Student: The target is a bacterial antibiotic biosynthesis monooxygenase. Its site is a mostly helical surface, bordered by a loop and a strand, and the binder is a nanobody.

The target sequence is: MSNTVYWLLETIIKDGESENLKALMDEMVSATKENEPGAIIYDWSVSEDGKKCNILEMYKDSEAVMNHMGIFGKNYAARFMSILEIKKYVCYGNPDEKVVSALSKLGVVFMKPLGGFHR

The starting nanobody is: EVKLVESGGGLVQPGGSLRLSCAASGRGFTFNGLGWYRQTPGKQRDLVAGIYKNGKIDYGDSVKGRFTISRDNTKNTVYLQMNSLKPEDTAVYYCAALAFDEDEGLLGLYWGQGTQVTVSS

Structure prediction before any mutation:
């Protein structure tokens, strides 16, 4: 039984922010890779027209989510929101009550597992 | 808890001006962004203006050049100067705050109760 929590974050890149997005992404990916072994997937992608940025994130458990969200809120949230506009944020997996409470304050939609697997 | 106290709404003639204020408070919170949204009946809230902790400012396209957002960092108070008001600016204006709870380690988006702005002859 998996304790993983994961989401696809769909955003629009604000006008003129593509270079700032690259700089922010480089910084956040590097910091997450170095400091957060509980982050299993942390993968930023842009649309072909360069206007959308989707971020795929998977964490080994709810503790890893809370750790990441604390770092994000403290160090990156203002830059992130000044560059990206969140359009859709849907959470999957098995978040605990603390994660549900935290992500709900950001308007996250939660989907309960029906079936499937990941290794 | 984060509290947002709005003031300055009212009735004004076309071409007139209003200044909205929003005082944001919350012991143990860092305010990552403050701003104004507006909503007309049957529509979603639209960005009017926002200012982030790094000083960056956003404006909605329909208000650029007419509205100016500013922030008093010492008070966590944000102001919206609205000039050259038009009937289409009539809406409920909401203060919004993006705030990080330093004790709980949680980021949240918070809304005021809204203030009515009416632009009419």
């Amino acid at each position: 039984m998996s304790n993983t929590v994961y989401w696809l974050l769909e955003t629009i890149i604000k006008d003129g922010e593509s270079e700032n997005l690259k700089a922010l992404m480089d910084e956040m990916v590097s910091a997450t890779k170095e400091n957060e072994p509980g982050a299993i997937i942390y993968d930023w992608s842009v649309s072909e027209d360069g206007k959308k940025c989707n971020i795929l994130e998977m964490y080994k458990d709810s503790e890893a989510v809370m750790n990441h969200m604390g770092i994000f809120g403290k160090n990156y949230a203002a830059r992130f929101m000044s560059i990206l506009e969140i359009k859709k944020y849907v959470c999957y997996g098995n978040p605990d009550e603390k994660v549900v409470s935290a992500l709900s304050k950001l308007g996250v939609v939660f989907m309960k597992p029906l079936g499937g697997f990941h290794r | 808890e984060v509290k947002l106290v709005e003031s300055g709404g009212g009735l004004v003639q076309p071409g007139g001006s209003l200044r909205l204020s929003c005082a944001a408070s919350g012991r143990g919170f860092t305010f990552n962004g403050l701003g104004w949204y507006r909503q007309t009946p049957g529509k979603q809230r639209d960005l009017v203006a926002g200012i982030y902790k790094n000083g960056k400012i956003d404006y909605g396209d329909s208000v650029k050049g007419r509205f100016t957002i500013s922030r008093d960092n010492t008070k966590n108070t944000v102001y919206l100067q609205m000039n050259s008001l038009k009937p289409e600016d009539t809406a409920v204006y909401y203060c919004a705050a993006l705030a990080f709870d330093e004790d709980e380690g949680l980021l949240g988006l918070y809304w005021g109760q809204g203030t009515q702005v009416t632009v009419s002859s």

How should I read the comparisons?

Tutor: Every structure and binding effect here is a computed estimate that only experiments could confirm. Each mutant is built on, and compared with, the best design so far, the incumbent. Replacements are always in the nanobody, and their contact partners belong to the target. Numbering runs sequentially along each chain, without an antibody scheme.

Student: Gly105 in CDR3 only grazes target Gly70. What does glycine 105 to phenylalanine do?

Tutor: It underperforms the start by a wide margin in silico, and no reliable binding pose emerges. The loop may need glycine's flexibility, or lack room for a ring.

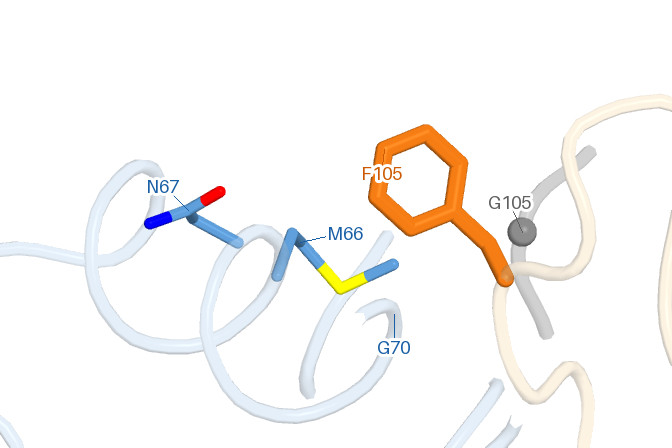
Glycine 105 to phenylalanine near Met66, Asn67 and Gly70, with the old residue gray, the new one orange and target residues blue. The close-ups each come from a single predicted structure, whose polar contacts are dashed; some don't hold up in repeat predictions, and the text doesn't count them.

Student: In CDR3, Leu98 rests against target Met81, and Leu109 makes a backbone-to-backbone hydrogen bond with Lys105. What about leucine 98 to valine with leucine 109 to isoleucine?

Tutor: The pair roughly ties in silico, so the start remains the incumbent. Both contacts survive and Ile109 adds packing against target Leu106, while binder Phe100 loses Gly70. These similar hydrophobic side chains seem to do much the same job.

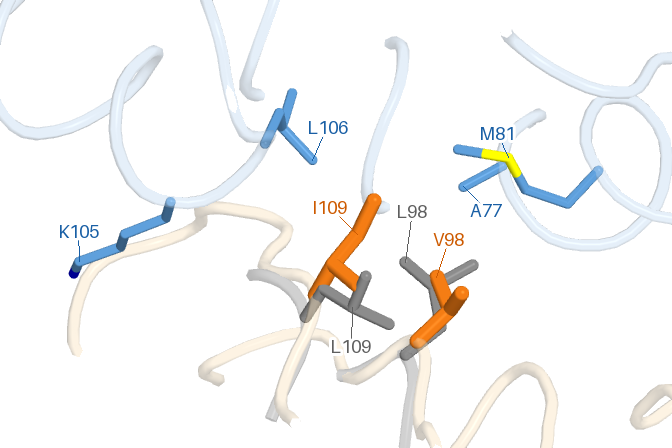
Leucine 98 to valine and leucine 109 to isoleucine, with target Ala77, Met81, Lys105 and Leu106.

Student: Tyr52 in CDR2 hydrogen-bonds to target Lys14 and the Met81 backbone, and lies against Met81 and Ser82. Leu107 in CDR3 nestles among target Phe72, Gly73, Ala77 and Leu106. How does tyrosine 52 to phenylalanine with leucine 107 to arginine fare?

Tutor: In silico it underperforms badly, with no dependable pose. Putting arginine's charge into a hydrophobic patch is a plausible cause, though this mutant cannot separate the replacements.

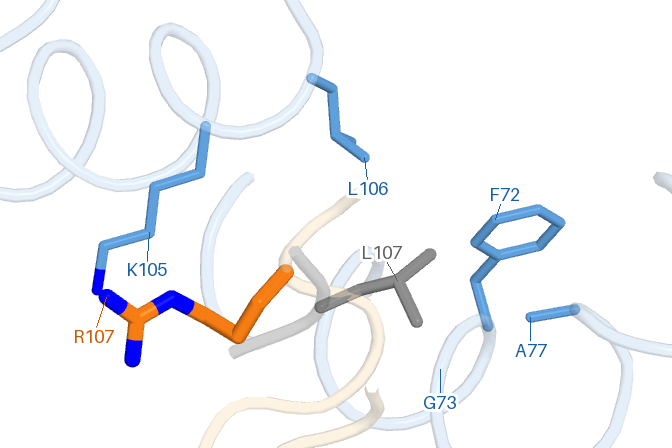
Leucine 107 to arginine, overlaid on the incumbent's pose, with target Phe72, Gly73, Ala77 and Leu106.

Student: In CDR3, Phe100 covers target Gly70, Gly73 and Lys74, while Gly108 brushes Lys105 and Leu106. And phenylalanine 100 to serine with glycine 108 to phenylalanine?

Tutor: That mutant underperforms in silico. Ser100 retains only Gly73, Phe108 meets Lys105, and binder Asp103 gains a backbone hydrogen bond to Lys74. The additions may not repay the lost ring's coverage of the helix.

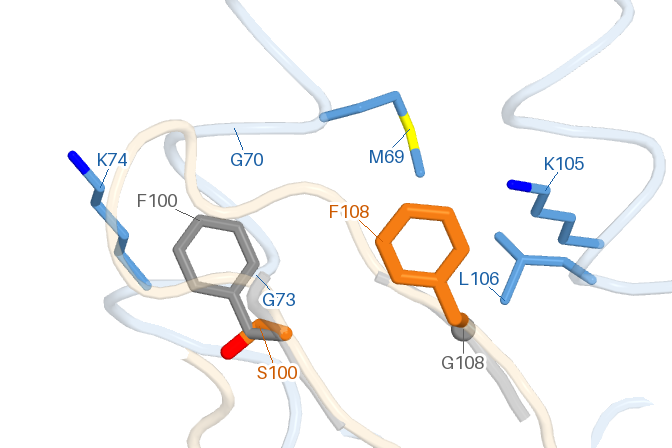
Phenylalanine 100 to serine and glycine 108 to phenylalanine, with target Gly70, Gly73, Lys74 and Lys105.

Student: In CDR2, Lys56 forms a salt bridge with target Glu17, and touches Ser82 and bonds to its backbone. Asp58 lies against Lys14 in another salt bridge. What follows from lysine 56 to threonine with aspartate 58 to leucine?

Tutor: It underperforms in silico and cannot be placed confidently on the target. Removing both charge pairs at once probably loosens this edge of the interface.

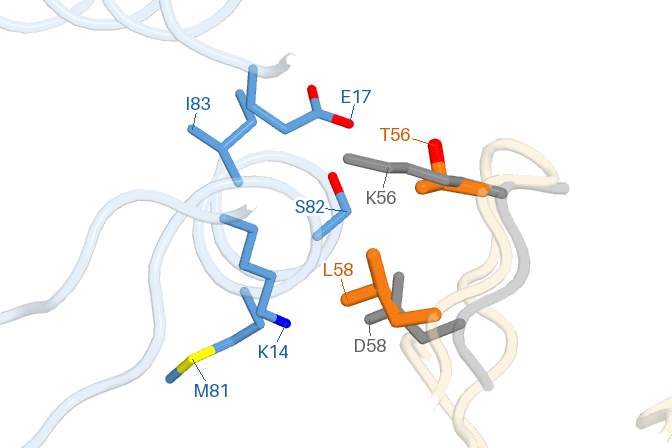
Lysine 56 to threonine and aspartate 58 to leucine, with target Lys14, Glu17 and Ser82.

Student: Asn32 in CDR1 hydrogen-bonds to the target's Gly73 backbone and touches Ala78. What about asparagine 32 to lysine?

Tutor: This outperforms the start in silico and becomes the incumbent. Lys32 keeps Ala78 and bonds to the Lys74 backbone instead. Its long, flexible chain may bring a donor to the helix more comfortably.

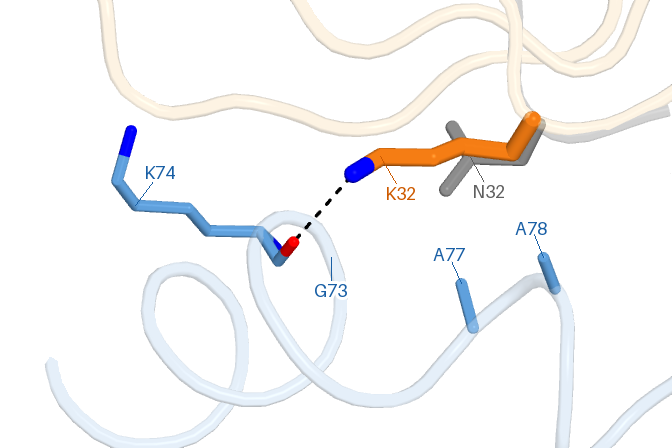
Asparagine 32 to lysine, with target Gly73, Lys74, Ala77 and Ala78.

Student: Tyr52 engages target Lys14, Met81 and Ser82, and Gly105 skims Gly70. Suppose we combine tyrosine 52 to glutamate with glycine 105 to lysine?

Tutor: The combination heavily underperforms in silico, leaving no trustworthy pose. Losing the aromatic ring, crowding the glycine position, or both could be responsible.

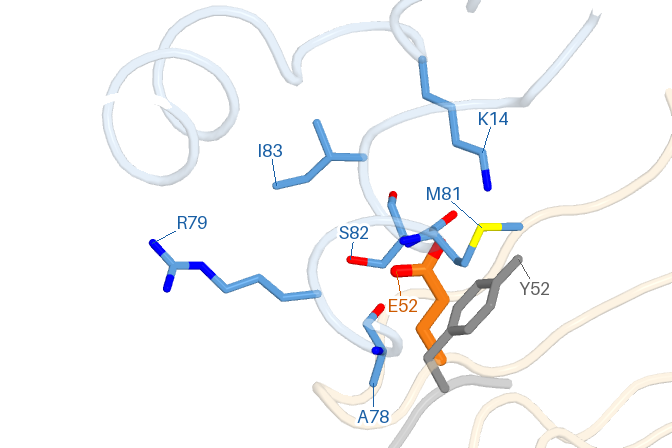
Tyrosine 52 to glutamate, overlaid on the incumbent's pose, with target Lys14, Met81 and Ser82.

Student: Asn54 in CDR2 hydrogen-bonds to target Ser82. How does asparagine 54 to tyrosine compare?

Tutor: It underperforms in silico. Tyr54 loses that bond and hardly reaches Arg79, although binder Leu98 picks up Ala77. The ring apparently finds little to lie against.

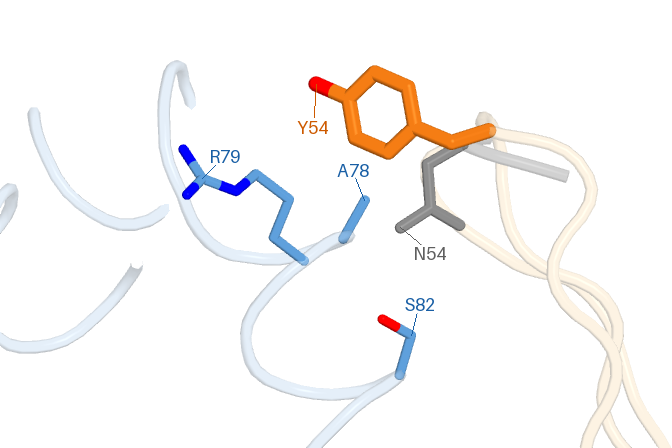
Asparagine 54 to tyrosine, with target Ala78, Arg79 and Ser82.

Student: Phe100 lies over target Gly70, Gly73 and Lys74. What does phenylalanine 100 to tyrosine do?

Tutor: In silico, the mutant underperforms. Tyr100 still packs against Gly73 and Lys74, and now hydrogen-bonds to the Gly70 backbone. The contacts don't readily explain the decline; perhaps the hydroxyl pays too much for shedding water.

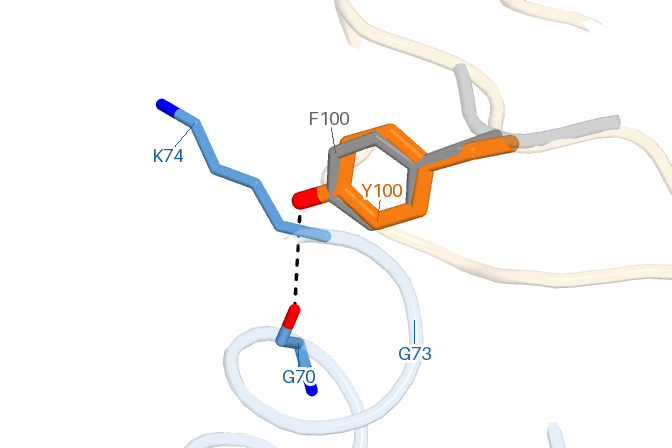
Phenylalanine 100 to tyrosine, with target Gly70, Gly73 and Lys74.

Student: Tyr52 bonds to target Lys14 and the Met81 backbone, and Asp58 pairs with Lys14's charge. What about tyrosine 52 to phenylalanine with aspartate 58 to serine?

Tutor: Together they outperform the incumbent in silico, and both carry forward. Phe52 loses the hydrogen bonds but stays against Met81 and Ser82, while Ser58 touches and hydrogen-bonds to Lys14. Elsewhere, binder Leu47 meets Glu85, Lys64 forms a salt bridge with Asp15, and Leu98 reaches Ala77. The nanobody may settle differently, but neither replacement alone can take credit.

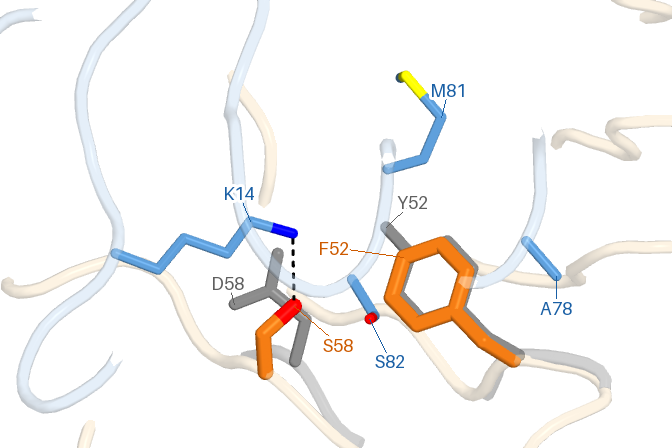
Tyrosine 52 to phenylalanine and aspartate 58 to serine, with target Lys14, Met81 and Ser82.

Student: Lys32 now touches target Lys74 and Ala78 while bonding to the Lys74 backbone, and Leu98 contacts Ala77 and Met81. And lysine 32 to tyrosine with leucine 98 to methionine?

Tutor: This pair underperforms in silico. Tyr32 bonds to the Gly73 backbone and meets Ala77 and Ala78, while Met98 keeps only Met81. Binder Leu106 gains Met69, but Leu107 loses Phe72 and Gly73, suggesting that CDR3 is nudged out of its seat.

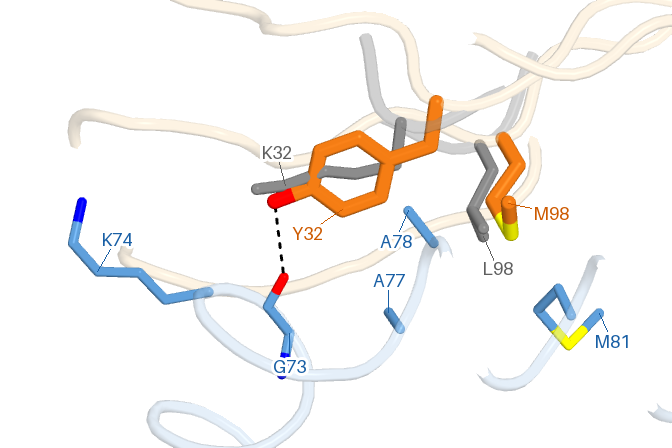
Lysine 32 to tyrosine and leucine 98 to methionine, with target Gly73, Ala77, Ala78 and Met81.

Student: Phe52 rests on target Met81 and Ser82, and the binder's Leu106, in CDR3, on Met66 and Ala102. How about phenylalanine 52 to tyrosine with leucine 106 to valine?

Tutor: The mutant outperforms in silico and takes over as incumbent. Tyr52 recovers its bonds to Lys14 and the Met81 backbone, and Val106 keeps only Ala102. The hydroxyl may help alongside Ser58, or valine may fit more easily; their contributions are not separated.

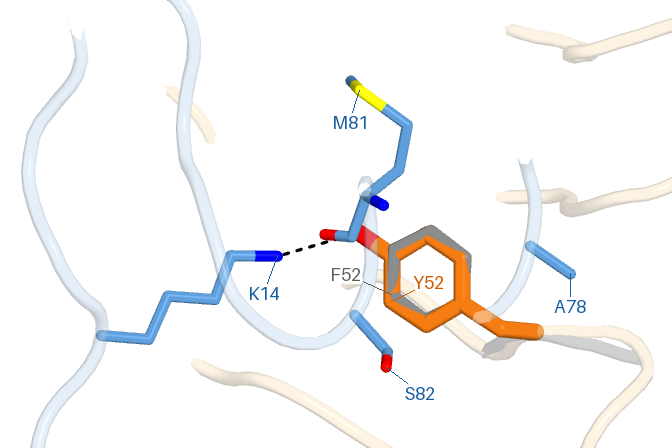
Phenylalanine 52 to tyrosine, with target Lys14, Ala78, Met81 and Ser82.

Student: With Tyr52 engaging target Lys14, Met81 and Ser82, and Leu107 among Phe72, Gly73, Ala77 and Leu106, what does tyrosine 52 to glycine with leucine 107 to tyrosine do?

Tutor: It underperforms severely in silico, and its placement is uncertain. Plausibly one replacement strips away an anchor while the other overfills a hydrophobic patch.

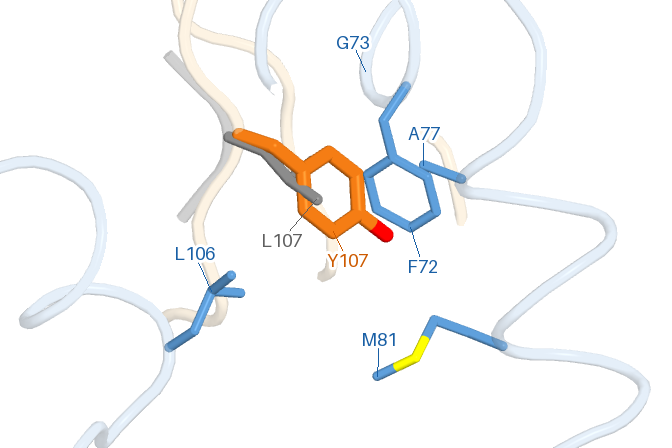
Leucine 107 to tyrosine, with target Phe72, Gly73, Ala77, Met81 and Leu106.

Student: Leu107 occupies that same patch around target Phe72. What about leucine 107 to lysine alone?

Tutor: In silico it greatly underperforms, with no credible pose. This isolates position 107, where burying a charge among nonpolar groups is probably too costly.

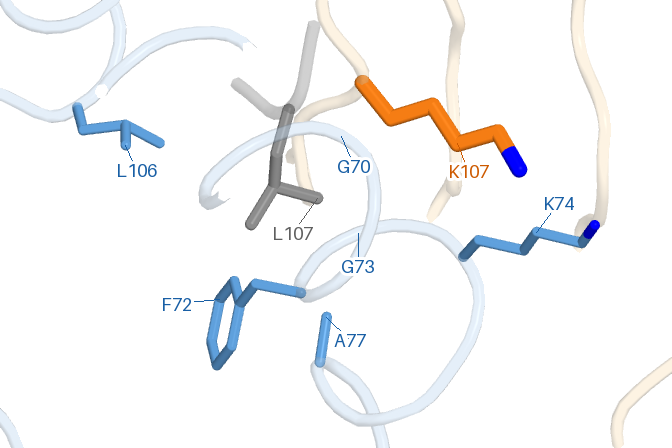
Leucine 107 to lysine, with target Phe72, Gly73, Ala77 and Leu106.

Student: Lys32 bonds to the target's Lys74 backbone and lies along Lys74 and Ala78. How does lysine 32 to tyrosine fare by itself?

Tutor: By a large margin, it underperforms in silico. Tyr32 bonds to the Gly73 backbone and touches Gly73, Ala77 and Ala78. Binder Gln44 gains a bond to the Lys87 backbone and Lys56 packs against Glu17, but Asn54 loses Ser82. These contacts hardly explain so large a drop, though the rigid ring may shift the nanobody.

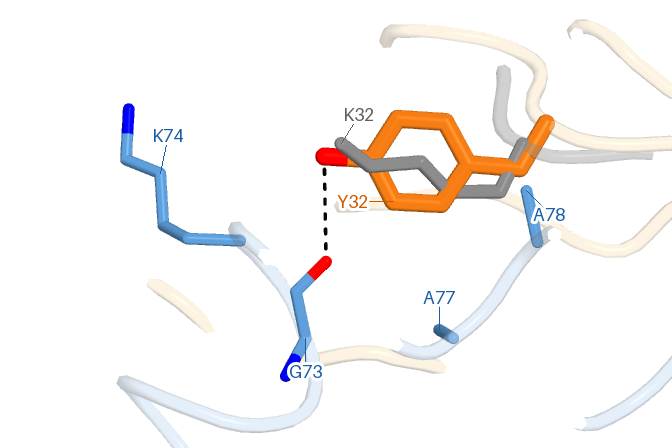
Lysine 32 to tyrosine, with target Gly73, Lys74, Ala77 and Ala78.

Student: Tyr52 supplies hydrogen bonds to target Lys14 and Met81 as well as packing. And tyrosine 52 to glutamate alone?

Tutor: That strongly underperforms in silico. Glu52 still touches Met81 and Ser82 but makes neither hydrogen bond. Even near Lys14, a negative charge seems a poor substitute for an aromatic ring.

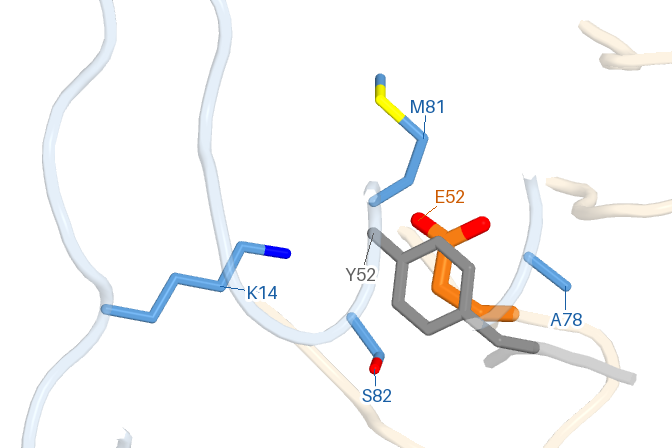
Tyrosine 52 to glutamate, with target Lys14, Ala78, Met81 and Ser82.

Student: Take those same Tyr52 contacts, and Leu109's backbone bond to target Lys105. What comes of tyrosine 52 to isoleucine with leucine 109 to asparagine?

Tutor: The result underperforms in silico. Asn109 preserves the backbone bond, but Ile52 touches only Ala78 and Ser82, and binder Asn54 loses its Ser82 bond. A branched side chain may lack the ring's reach, although Asn109 could contribute too.

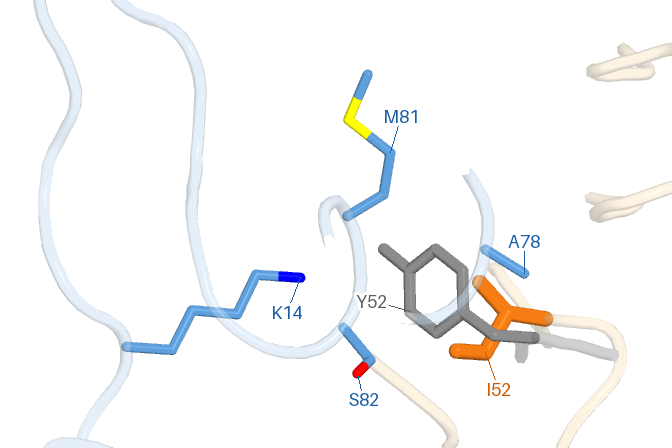
Tyrosine 52 to isoleucine, with target Lys14, Ala78, Met81 and Ser82.

Student: Ser58 touches and hydrogen-bonds to target Lys14, and Leu107 contacts Phe72, Gly73, Ala77 and Leu106. What about serine 58 to tyrosine with leucine 107 to tryptophan?

Tutor: In silico, the two together underperform. Tyr58 touches Lys14 without the bond, and Trp107 trades Ala77 for Met69. Binder Gly105 gains a backbone bond with Gly70 and Val106 reaches Met66, but target Lys74 loses its packing with Lys32 and its salt bridge with binder Glu102. The added bulk probably rearranges the loops.

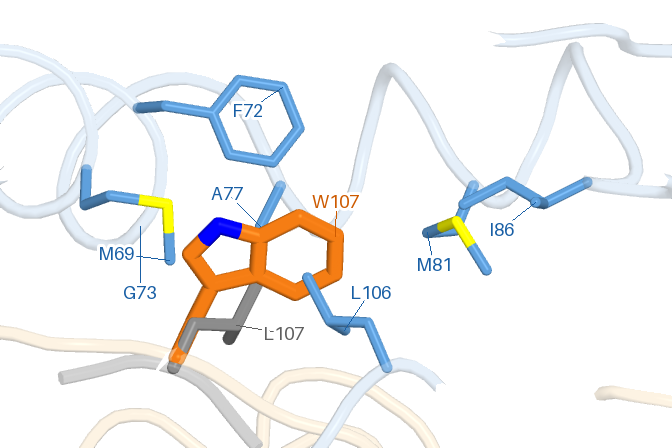
Leucine 107 to tryptophan, with target Met69, Phe72, Gly73, Ala77 and Leu106.

Student: Asn54 hydrogen-bonds to target Ser82. What does asparagine 54 to aspartate do?

Tutor: It comes out about level in silico, and the incumbent stays. Asp54 has no lasting target contact, while binder Gln44 gains a bond to the Lys87 backbone. The Ser82 bond looks dispensable, so tyrosine's earlier cost here may reflect its bulk.

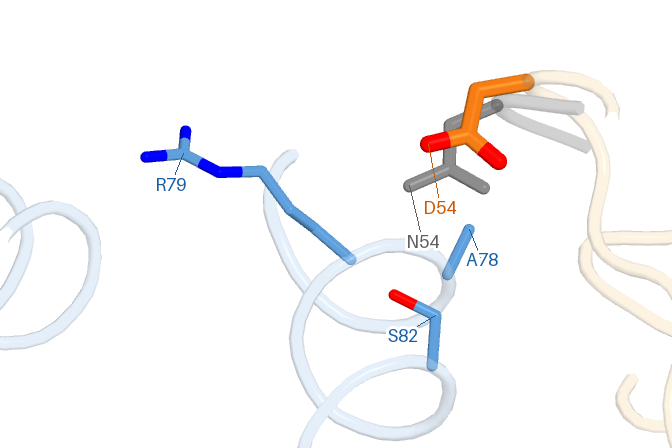
Asparagine 54 to aspartate, with target Ala78, Arg79 and Ser82.

Student: Which design ranks highest overall?

Tutor: The incumbent carrying asparagine 32 to lysine, aspartate 58 to serine and leucine 106 to valine. It far outperforms the start in silico, with a confidently predicted interface.

Its sequence is: EVKLVESGGGLVQPGGSLRLSCAASGRGFTFKGLGWYRQTPGKQRDLVAGIYKNGKISYGDSVKGRFTISRDNTKNTVYLQMNSLKPEDTAVYYCAALAFDEDEGVLGLYWGQGTQVTVSS

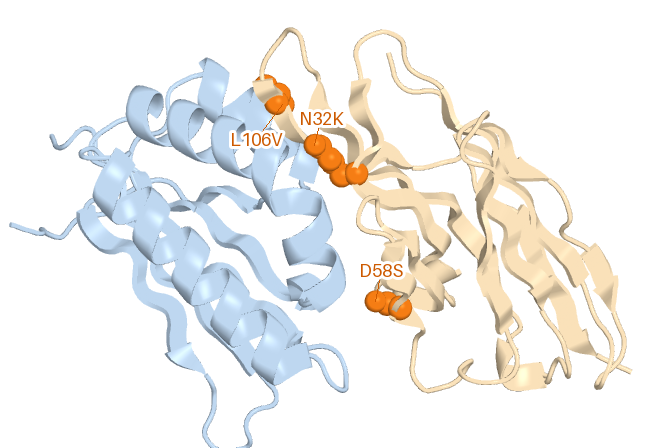
The whole final complex, with the target pale blue, the nanobody pale orange and side chains differing from the start as orange spheres.

Student: What does this target want from a binder?

Tutor: The predictions favor hydrophobic CDR3 side chains fitted closely to the helices. Leu107 sits among target Phe72, Gly73, Ala77 and Leu106, Phe100 covers Gly70, Gly73 and Lys74, and Leu98 meets Ala77 and Met81. Binder Val106 touches Ala102, Glu102 pairs with Lys74, and position 109 holds Lys105 through its backbone.

In CDR2 they favor an aromatic ring at 52 against target Met81 and Ser82, with tyrosine adding hydrogen bonds. Around it, the best design has a small polar Ser58 at target Lys14 and a positive Lys56 opposite Glu17. In CDR1, flexible Lys32 is preferred for reaching the helix backbone.

They disfavor a positive charge at 107, glutamate at 52, and tyrosine at 32, 54 or 100. Keeping Gly105 looks prudent, as does avoiding large rings at 107, though that last warning rests on paired replacements. Extra contacts alone do not ensure stronger predicted binding, particularly when they displace existing ones.